# Mutating a minibinder against L-threonylcarbamoyladenylate synthase

The target was L-threonylcarbamoyladenylate synthase from Mycoplasmatota.

Target sequence: MINWEKLWLVETDTVCGIGCFFNDCNLDDLYAAKNRNKEKKIMILVGSIQQAESFKQWNKQASKWAKINWPGAHSIIVNNQGFRMPNSEKLCNFLLKNGPMYLTSANISGEPTLSLKQAKKVFKNISNFVKIEPENITNNPSSIYDLNKKIFYR

Starting binder sequence: DAEEYFESYAEYFKRYGAGDMEALFERFKERYGAAEFLRRLQAFKQAAAAGEDEAAAVRRYFPELSEADARIVIEFYRDLRESPEYLQWSDAV

Modelled complex:
């Protein structure tokens, strides 16, 4: 049984996300809600570079990269974990206040991405929402840079 | 640092698509530089990921390429995005 109480629908500067707090969720609930393959990984959104620096996967090279690219639509993979600081003051403040968040696109796995309004209709059992500055929303997914392999996936 | 990216991409250009990207990269690099190729490739991938038609996107970012060479870029990206290493992160926001 999915514990929907820990799940959130979150507007981001890129596409709308579904997720849960890093320190307060069971990822099995998120995978089940999306019908997502458990071998697929999930980015961690942070409200500051300092928040990312607290993670065991993070290193000084990642901080150097982040100072140039963040906040922004630019995800980094560091030692098999993905991170992003979004280009939204509202979302970053939310993450600083409440902690970093596992977040992935708000859709059933394999289906198109959804707006927050559409996602509420699909994920009816989720009652936790974040709205952000509408002018910051591009509806385009972030770039993805793998720091270890030194390539962009997209 | 653009120079660090060059070595990392060589294996990927061989692995994905029909392997034709390596020869295309070498020809483009000689005329326009490696950094310029990688910048345009990234812009193309971003446009395609955002839903732009791939044929239109490749003409926009690589107007110098023949239709045959443009197909090499498109086939590389299609094969890459279907790879396990891409797919595990494809739902990133």
């Amino acid at each position: 049984m999915i514990n929907w109480e820990k799940l959130w629908l979150v507007e981001t500067d890129t596409v709308c996300g579904i997720g849960c707090f890093f320190n307060d969720c069971n990822l099995d609930d998120l995978y089940a809600a999306k019908n997502r393959n458990k071998e697929k990984k999930i980015m961690i959104l942070v409200g500051s570079i300092q928040q990312a620096e607290s993670f065991k996967q993070w290193n000084k090279q990642a901080s150097k990269w982040a100072k140039i690219n963040w906040p922004g639509a630019h995800s980094i993979i560091v030692n098999n974990q993905g991170f992003r600081m979004p280009n939204s003051e509202k979302l970053c403040n939310f993450l600083l206040k409440n902690g970093p968040m596992y977040l992935t696109s708000a859709n059933i796995s394999g289906e198109p991405t959804l707006s927050l309004k559409q996602a509420k209709k699909v994920f009816k059992n989720i009652s936790n929402f974040v709205k952000i500055e509408p002018e910051n929303i591009t509806n385009n997914p972030s770039s993805i840079y793998d720091l270890n392999k030194k390539i962009f996936y997209r | 640092d653009a120079e660090e990216y060059f070595e990392s991409y060589a294996e990927y250009f061989k692995r994905y698509g029909a392997g034709d990207m390596e020869a295309l990269f070498e020809r483009f690099k000689e005329r326009y530089g490696a950094a310029e190729f990688l910048r345009r490739l990234q812009a193309f991938k971003q446009a395609a990921a955002a839903g732009e038609d791939e044929a239109a996107a490749v003409r926009r970012y690589f107007p110098e390429l023949s239709e045959a060479d443009a197909r090499i870029v498109i086939e590389f990206y299609r094969d890459l995005r279907e790879s396990p290493e891409y797919l595990q992160w494809s739902d990133a926001v």

Nothing was measured in an assay; every structure and every effect on binding was a computed prediction.

## Design 1: p.Leu87Asp

Leu87, in binder helix 6, only grazed target Lys40. Following p.Leu87Asp, predicted binding was about unchanged, and the starting binder remained the parent sequence. Aspartate also just brushed Lys40, suggesting that a nearby opposite charge offered little without a salt bridge.

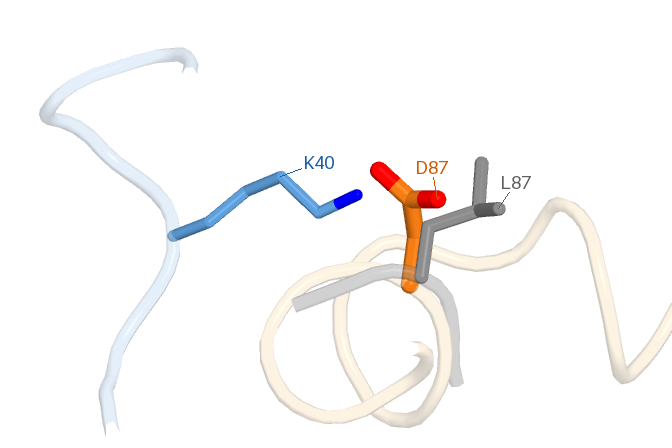
The p.Leu87Asp mutation, with the old side chain gray, the new one orange and target Lys40 blue. These views use one predicted model apiece and draw its polar contacts as dashes; the description keeps to bonds found in a majority of the models.

## Design 2: p.Tyr5Phe, p.Gln42Arg, p.Gln88Leu

Tyr5 (helix 1) lay against target Tyr145 and Lys150, and Gln88 (helix 6) against target Lys41. Gln42 (helix 3) touched target Phe152 and hydrogen-bonded to the target's Arg154 backbone. These mutations likely made the binder looser than the parent sequence, as modelled, and were dropped.

Phe5 kept only Tyr145, Leu88 only a backbone bond to Lys41, and Arg42 no stable contact. Any of these losses could have contributed.

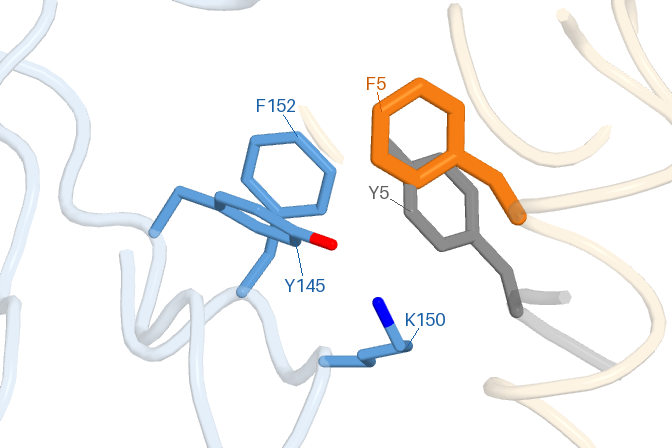
The p.Tyr5Phe site with target Tyr145, Lys150 and Phe152.

## Design 3: p.Tyr86Met

Tyr86, in helix 6, rested on target Tyr153 and Arg154. The predicted outcome was a looser binder, so tyrosine stayed. Methionine reached both partners, but binder Ser8 and Tyr9 lost hydrogen bonds to the target backbone. The rigid ring may have steadied the wider interface.

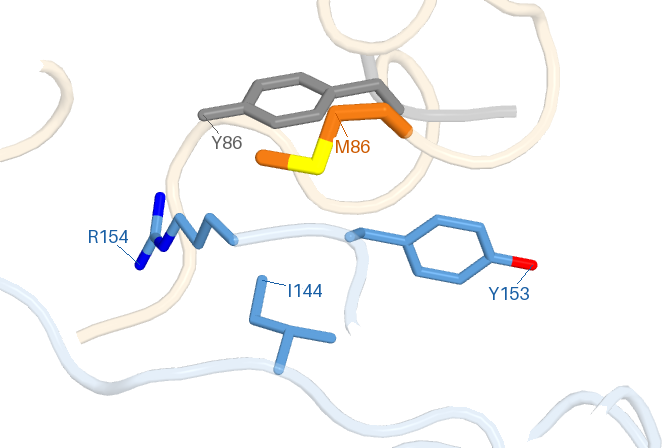
The p.Tyr86Met site with target Ile144, Tyr153 and Arg154.

## Design 4: p.Tyr9Ala, p.Gln46Leu, p.Ala49Leu

Tyr9 (helix 1) touched target Ile151 and bonded to the target's Phe152 backbone. In helix 3, Gln46 met target Ser143, while Ala49 skimmed target Pro141 and Arg154. The variant was expected to lose affinity and was set aside.

Both leucines settled against Arg154, but Ala9 made no lasting contact. The added hydrophobic bulk apparently failed to replace what was removed.

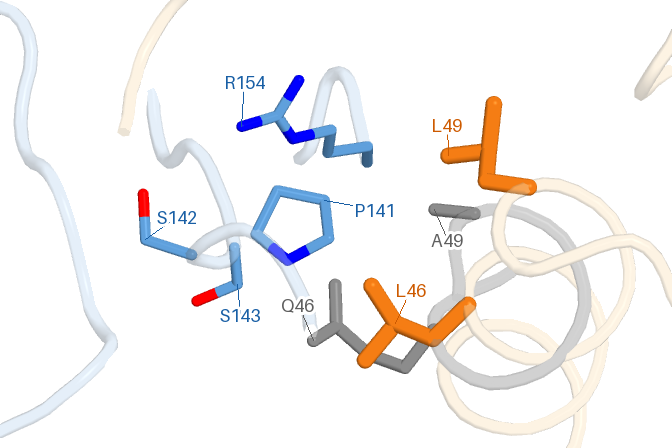
The p.Gln46Leu and p.Ala49Leu sites with target Pro141, Ser143 and Arg154.

## Design 5: p.Gln46Phe, p.Glu85Ile

Gln46 touched target Ser143; Glu85 (helix 6) formed a salt bridge with target Lys149 and leaned on target Tyr153. Following these mutations, predicted binding was greatly impaired, and neither was kept.

Ile85 retained Tyr153 but could not pair charges, and Phe46 scarcely reached the target. Losing either polar side chain might explain the decline.

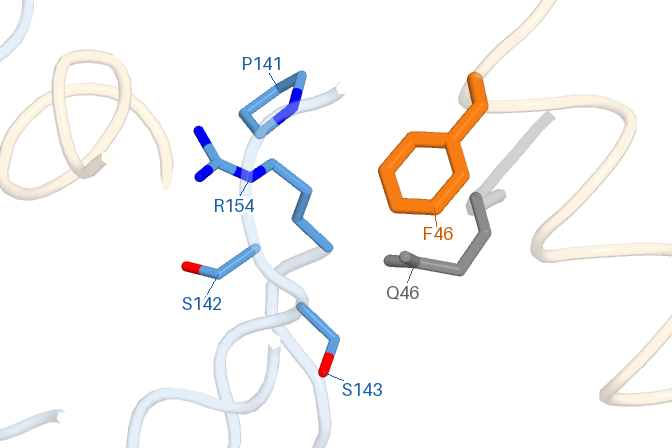
The p.Gln46Phe site with target Pro141, Ser143 and Arg154.

## Design 6: p.Gln46Asn, p.Ser90Asp, p.Val93Pro

Gln46 met target Ser143. In the binder's tail loop, Ser90's backbone bonded to target Arg154, while Val93 nestled among target Val15, Leu45 and Thr104 and bonded to target Ser142. The mutations were predicted to make a looser binder and were discarded.

Asp90 gained a salt bridge to target Lys40, Pro93 sat against target Leu103 and Thr104, and Asn46 lost contact. Binder Tyr9 and Gln42 also lost hydrogen bonds, perhaps outweighing the new bridge.

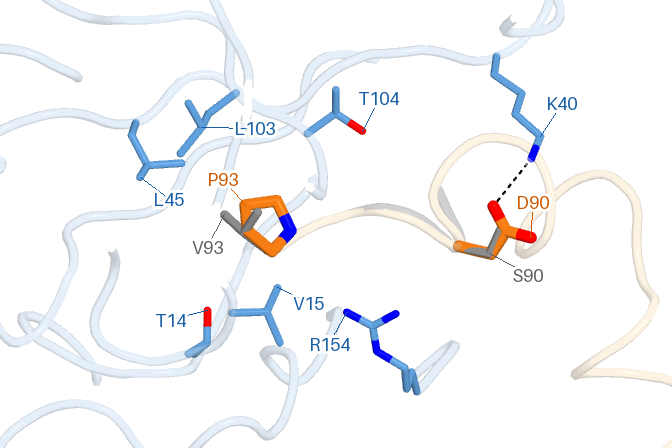
The p.Val93Pro and p.Ser90Asp sites with target Val15, Lys40, Leu103, Thr104 and Arg154.

## Design 7: p.Ala50Leu

Ala50, in helix 3, sat against target Asn140. The computed verdict was weaker binding, leaving the parent sequence unchanged. Leucine hardly touched Asn140, and several helix 1 contacts disappeared, suggesting that the extra bulk shifted the binder.

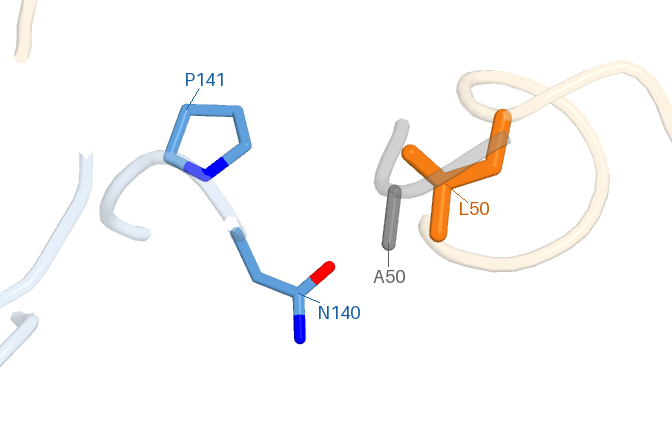
The p.Ala50Leu site with target Asn140 and Pro141.

## Design 8: p.Tyr12Phe, p.Ser90Asp

Tyr12 (helix 1) contacted target Ile151, and Ser90's backbone bonded to target Arg154. The variant was predicted to gain affinity and became the parent sequence.

Both contacts survived, Asp90 again paired with target Lys40, and binder Asp91 added a hydrogen bond to target Thr104. Charge pairing plausibly helped, although neither mutation was tried alone.

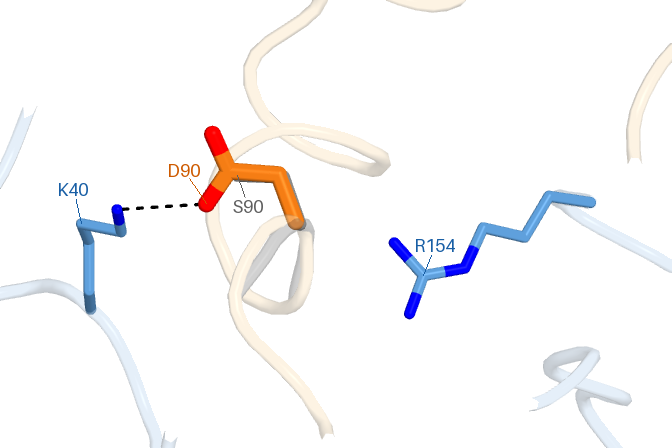
The p.Ser90Asp site with target Lys40 and Arg154.

## Design 9: p.Tyr9His

Tyr9 lay against target Ile151 and bonded to the target's Phe152 backbone. Following p.Tyr9His, the modelled complex showed impaired binding, so the parent sequence stood. Histidine preserved both interactions, and the contacts did not clearly explain the result.

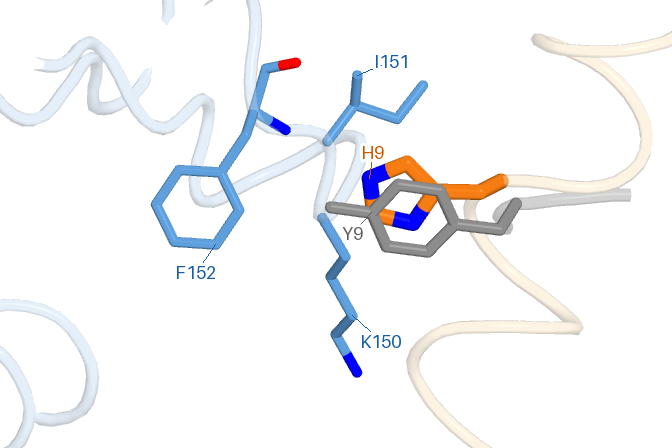
The p.Tyr9His site with target Lys150, Ile151 and Phe152.

## Design 10: p.Lys45Leu, p.Ala50Pro, p.Leu80Arg

Lys45 (helix 3) bonded to the target's Phe152 backbone and touched target Tyr153 and Arg154. Ala50 met target Asn140, and Leu80 (helix 5) met Tyr153. Together, the mutations made a far looser predicted binder and were rejected.

Binder Leu45 kept only Arg154, Arg80 added a bond to the Tyr153 backbone, and Pro50 lost contact. Proline lacks a backbone hydrogen-bond donor and may have distorted helix 3.

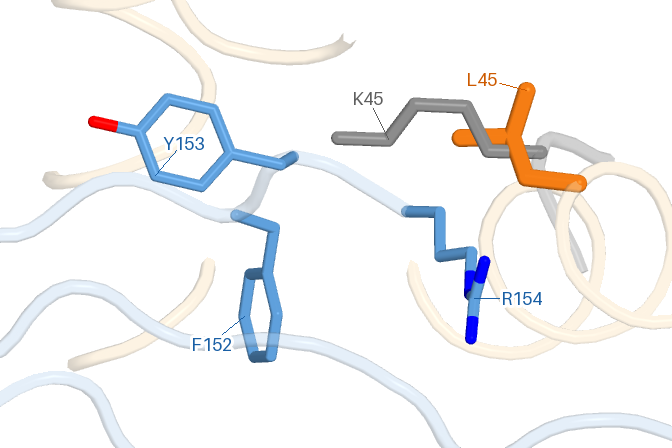
The p.Lys45Leu site with target Phe152, Tyr153 and Arg154.

## Design 11: p.Tyr9Ser, p.Glu85Phe, p.Ala92Leu

Tyr9 engaged target Ile151 and Phe152, Glu85 touched target Tyr153, and the tail's Ala92 contacted target Met43 and Arg154. The prediction was much weaker binding, and nothing was carried forward.

Ser9 lost contact, Phe85 lay against target Lys149 and Tyr153, and Leu92 switched to target Val15, Pro141 and Ser142. The missing ring, lost charge and rearranged tail were all plausible causes.

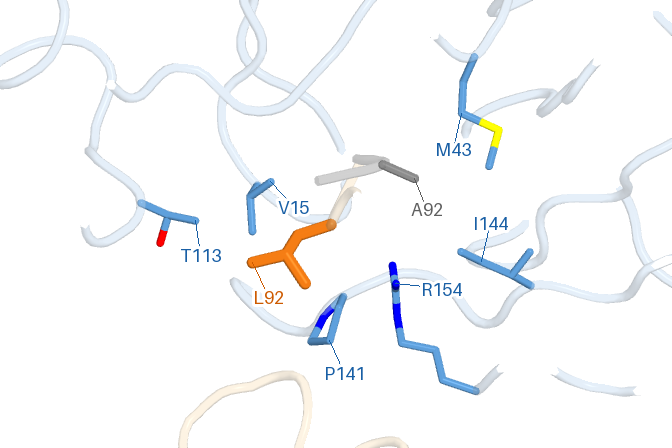
The p.Ala92Leu site with target Val15, Met43, Pro141 and Arg154.

## Design 12: p.Gln42Ile

Gln42 rested on target Phe152 and bonded to the target's Arg154 backbone. The variant was expected to lose much of its affinity, so glutamine stayed. Isoleucine still touched Phe152, but its side chain could not hydrogen-bond, which probably explained the loss.

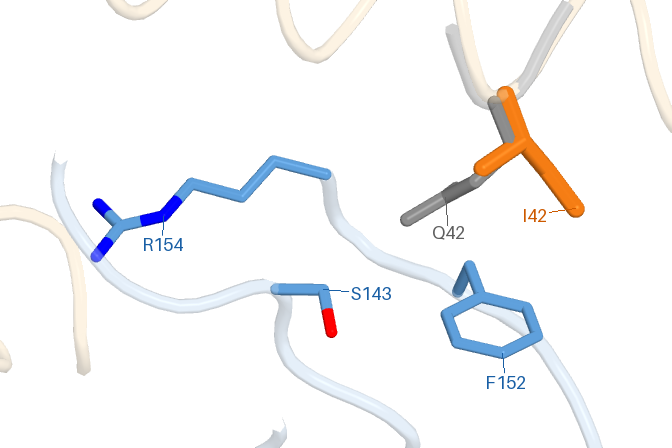
The p.Gln42Ile site with target Ser143, Phe152 and Arg154.

## Design 13: p.Lys45Leu

Lys45 bonded to the target's Phe152 backbone and lay along target Tyr153 and Arg154. Following p.Lys45Leu alone, predicted binding improved, giving a new parent sequence.

Leucine gave up the bond but packed against Phe152 and Arg154, while binder Tyr9 and Leu38 also closed onto Phe152. Burying that ring seemed worth more than the polar contact. Design 10's decline therefore probably arose from its other mutations or their combination with this one.

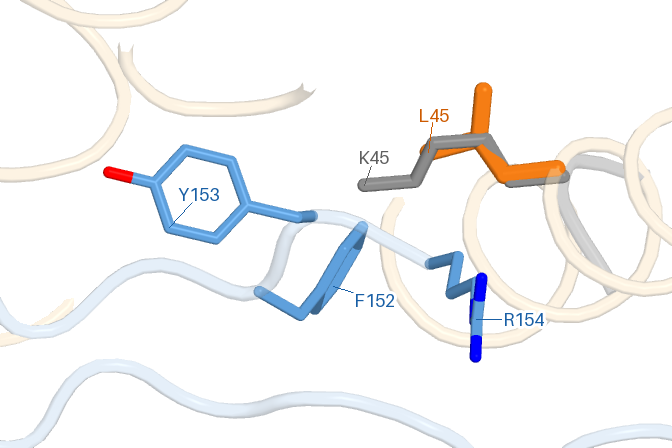
The p.Lys45Leu site with target Phe152, Tyr153 and Arg154.

## Design 14: p.Leu45Val, p.Gln46Phe, p.Leu80Tyr

Binder Leu45 touched target Phe152 and Arg154, Gln46 met target Ser143 and Arg154, and Leu80 met target Tyr153. The mutations were modelled as loosening the binder and were dropped.

Phe46 kept its partners and Tyr80 added a bond to the Tyr153 backbone, but Val45 no longer reached Phe152. The shorter side chain may have opened the hydrophobic cluster.

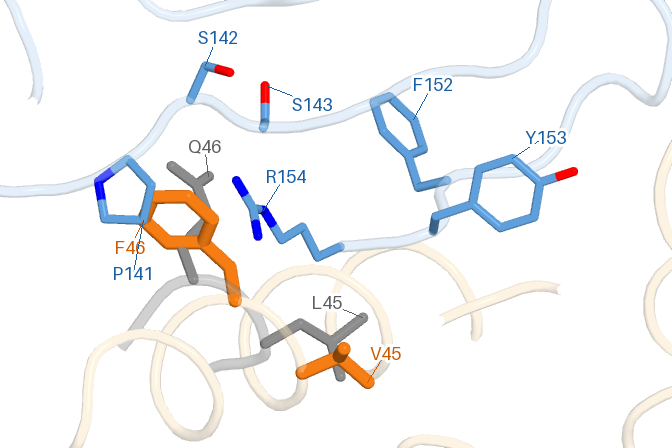
The p.Gln46Phe and p.Leu45Val sites with target Ser143, Phe152 and Arg154.

## Design 15: p.Gln42Tyr, p.Leu87Tyr

Gln42 touched target Phe152 and Arg154, bonding to the latter's backbone, while Leu87 grazed target Lys40. The computed outcome was a far looser binder, and the parent sequence was retained.

Tyr87 packed against Lys40, but Tyr42 kept only Phe152. As in design 12, the missing hydrogen bond was a likely cause.

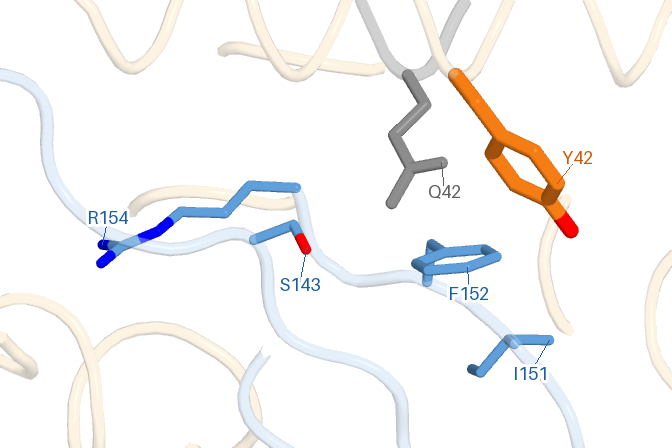
The p.Gln42Tyr site with target Ile151, Phe152 and Arg154.

## Design 16: p.Gln42Ile

Gln42, now alongside binder Leu45, contacted target Phe152 and bonded to the target's Arg154 backbone. The variant was predicted to lose affinity sharply and was discarded. Isoleucine again retained only Phe152, suggesting that better packing nearby had not made the bond dispensable.

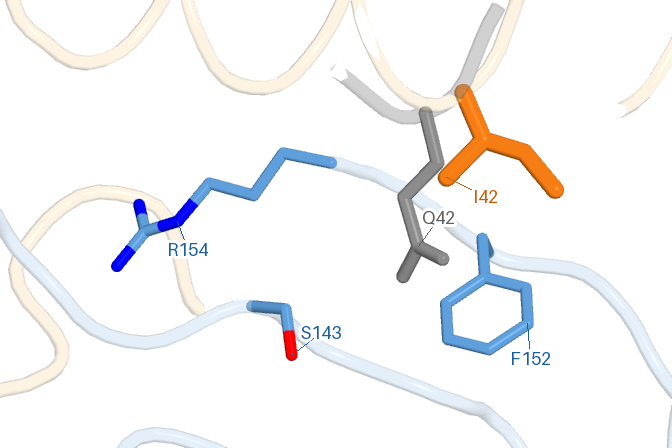
The p.Gln42Ile site with target Ser143, Phe152 and Arg154.

## Design 17: p.Tyr5Ile, p.Tyr9His, p.Val93Pro

Tyr5 by now had no stable contact, and Tyr9 engaged target Lys150, Ile151 and Phe152. Val93 touched target Thr12, Val15, Leu45 and Thr104, and bonded to target Arg84 and Ser142. The mutations made a tighter predicted binder, and all were kept.

Ile5 grazed target Tyr145 and Lys150, while His9 retained Ile151 and Phe152. Pro93 fitted against target Met43, Leu103 and Thr104, still bonding to Ser142, and binder Gln46 gained a bond to the target's Pro141 backbone. No single mutation could be credited. His9 alone and Pro93 in design 6 had appeared in poorer designs, so context probably mattered.

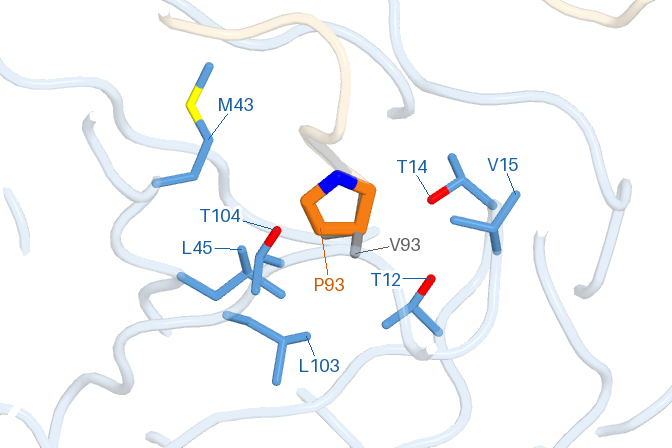
The p.Val93Pro site with target Val15, Met43, Leu103 and Thr104.

## The resulting binder

Design 17 was the best overall, with a confidently modelled interface and far better predicted binding than the start. It carried p.Tyr5Ile, p.Tyr9His, p.Tyr12Phe, p.Lys45Leu, p.Ser90Asp and p.Val93Pro.

Final sequence: DAEEIFESHAEFFKRYGAGDMEALFERFKERYGAAEFLRRLQAFLQAAAAGEDEAAAVRRYFPELSEADARIVIEFYRDLRESPEYLQWDDAP

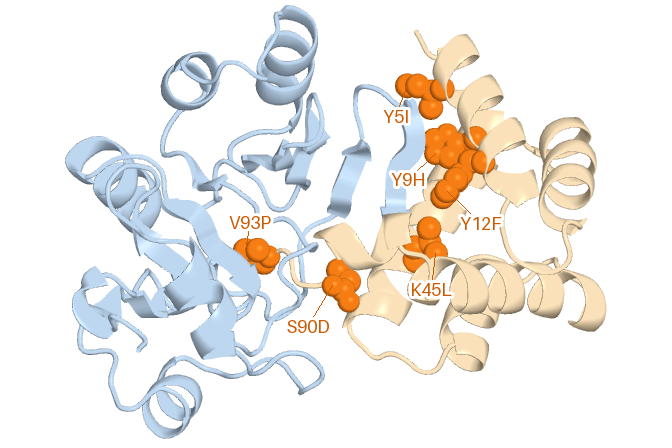
The final complex, with the target pale blue, the binder pale orange and mutated side chains as orange spheres.

## What this target wanted

Along the target strand from Lys150 to Arg154, the predictions favored hydrophobic packing combined with hydrogen bonds to the backbone. On the binder, that meant rings at positions 9, 12 and 86, leucine at 45 and, above all, glutamine at 42. Polar Gln46, small Ala50 and acidic Glu85 flanked this patch, although positions 46 and 85 were never mutated alone.

In the binder's tail, the predictions favored aspartates at 90 and 91 facing the target's basic Lys34, Arg36 and Lys40, followed by compact nonpolar residues at 92 and 93. Binder Trp89 packed broadly around target Met43 and Ile77, but it and Asp91 were never mutated, so their importance was inferred from contacts alone.

The changes to avoid, as predicted, were replacing binder Gln42, enlarging Ala50, removing the ring at 86 and, less certainly, shrinking position 9 or 45.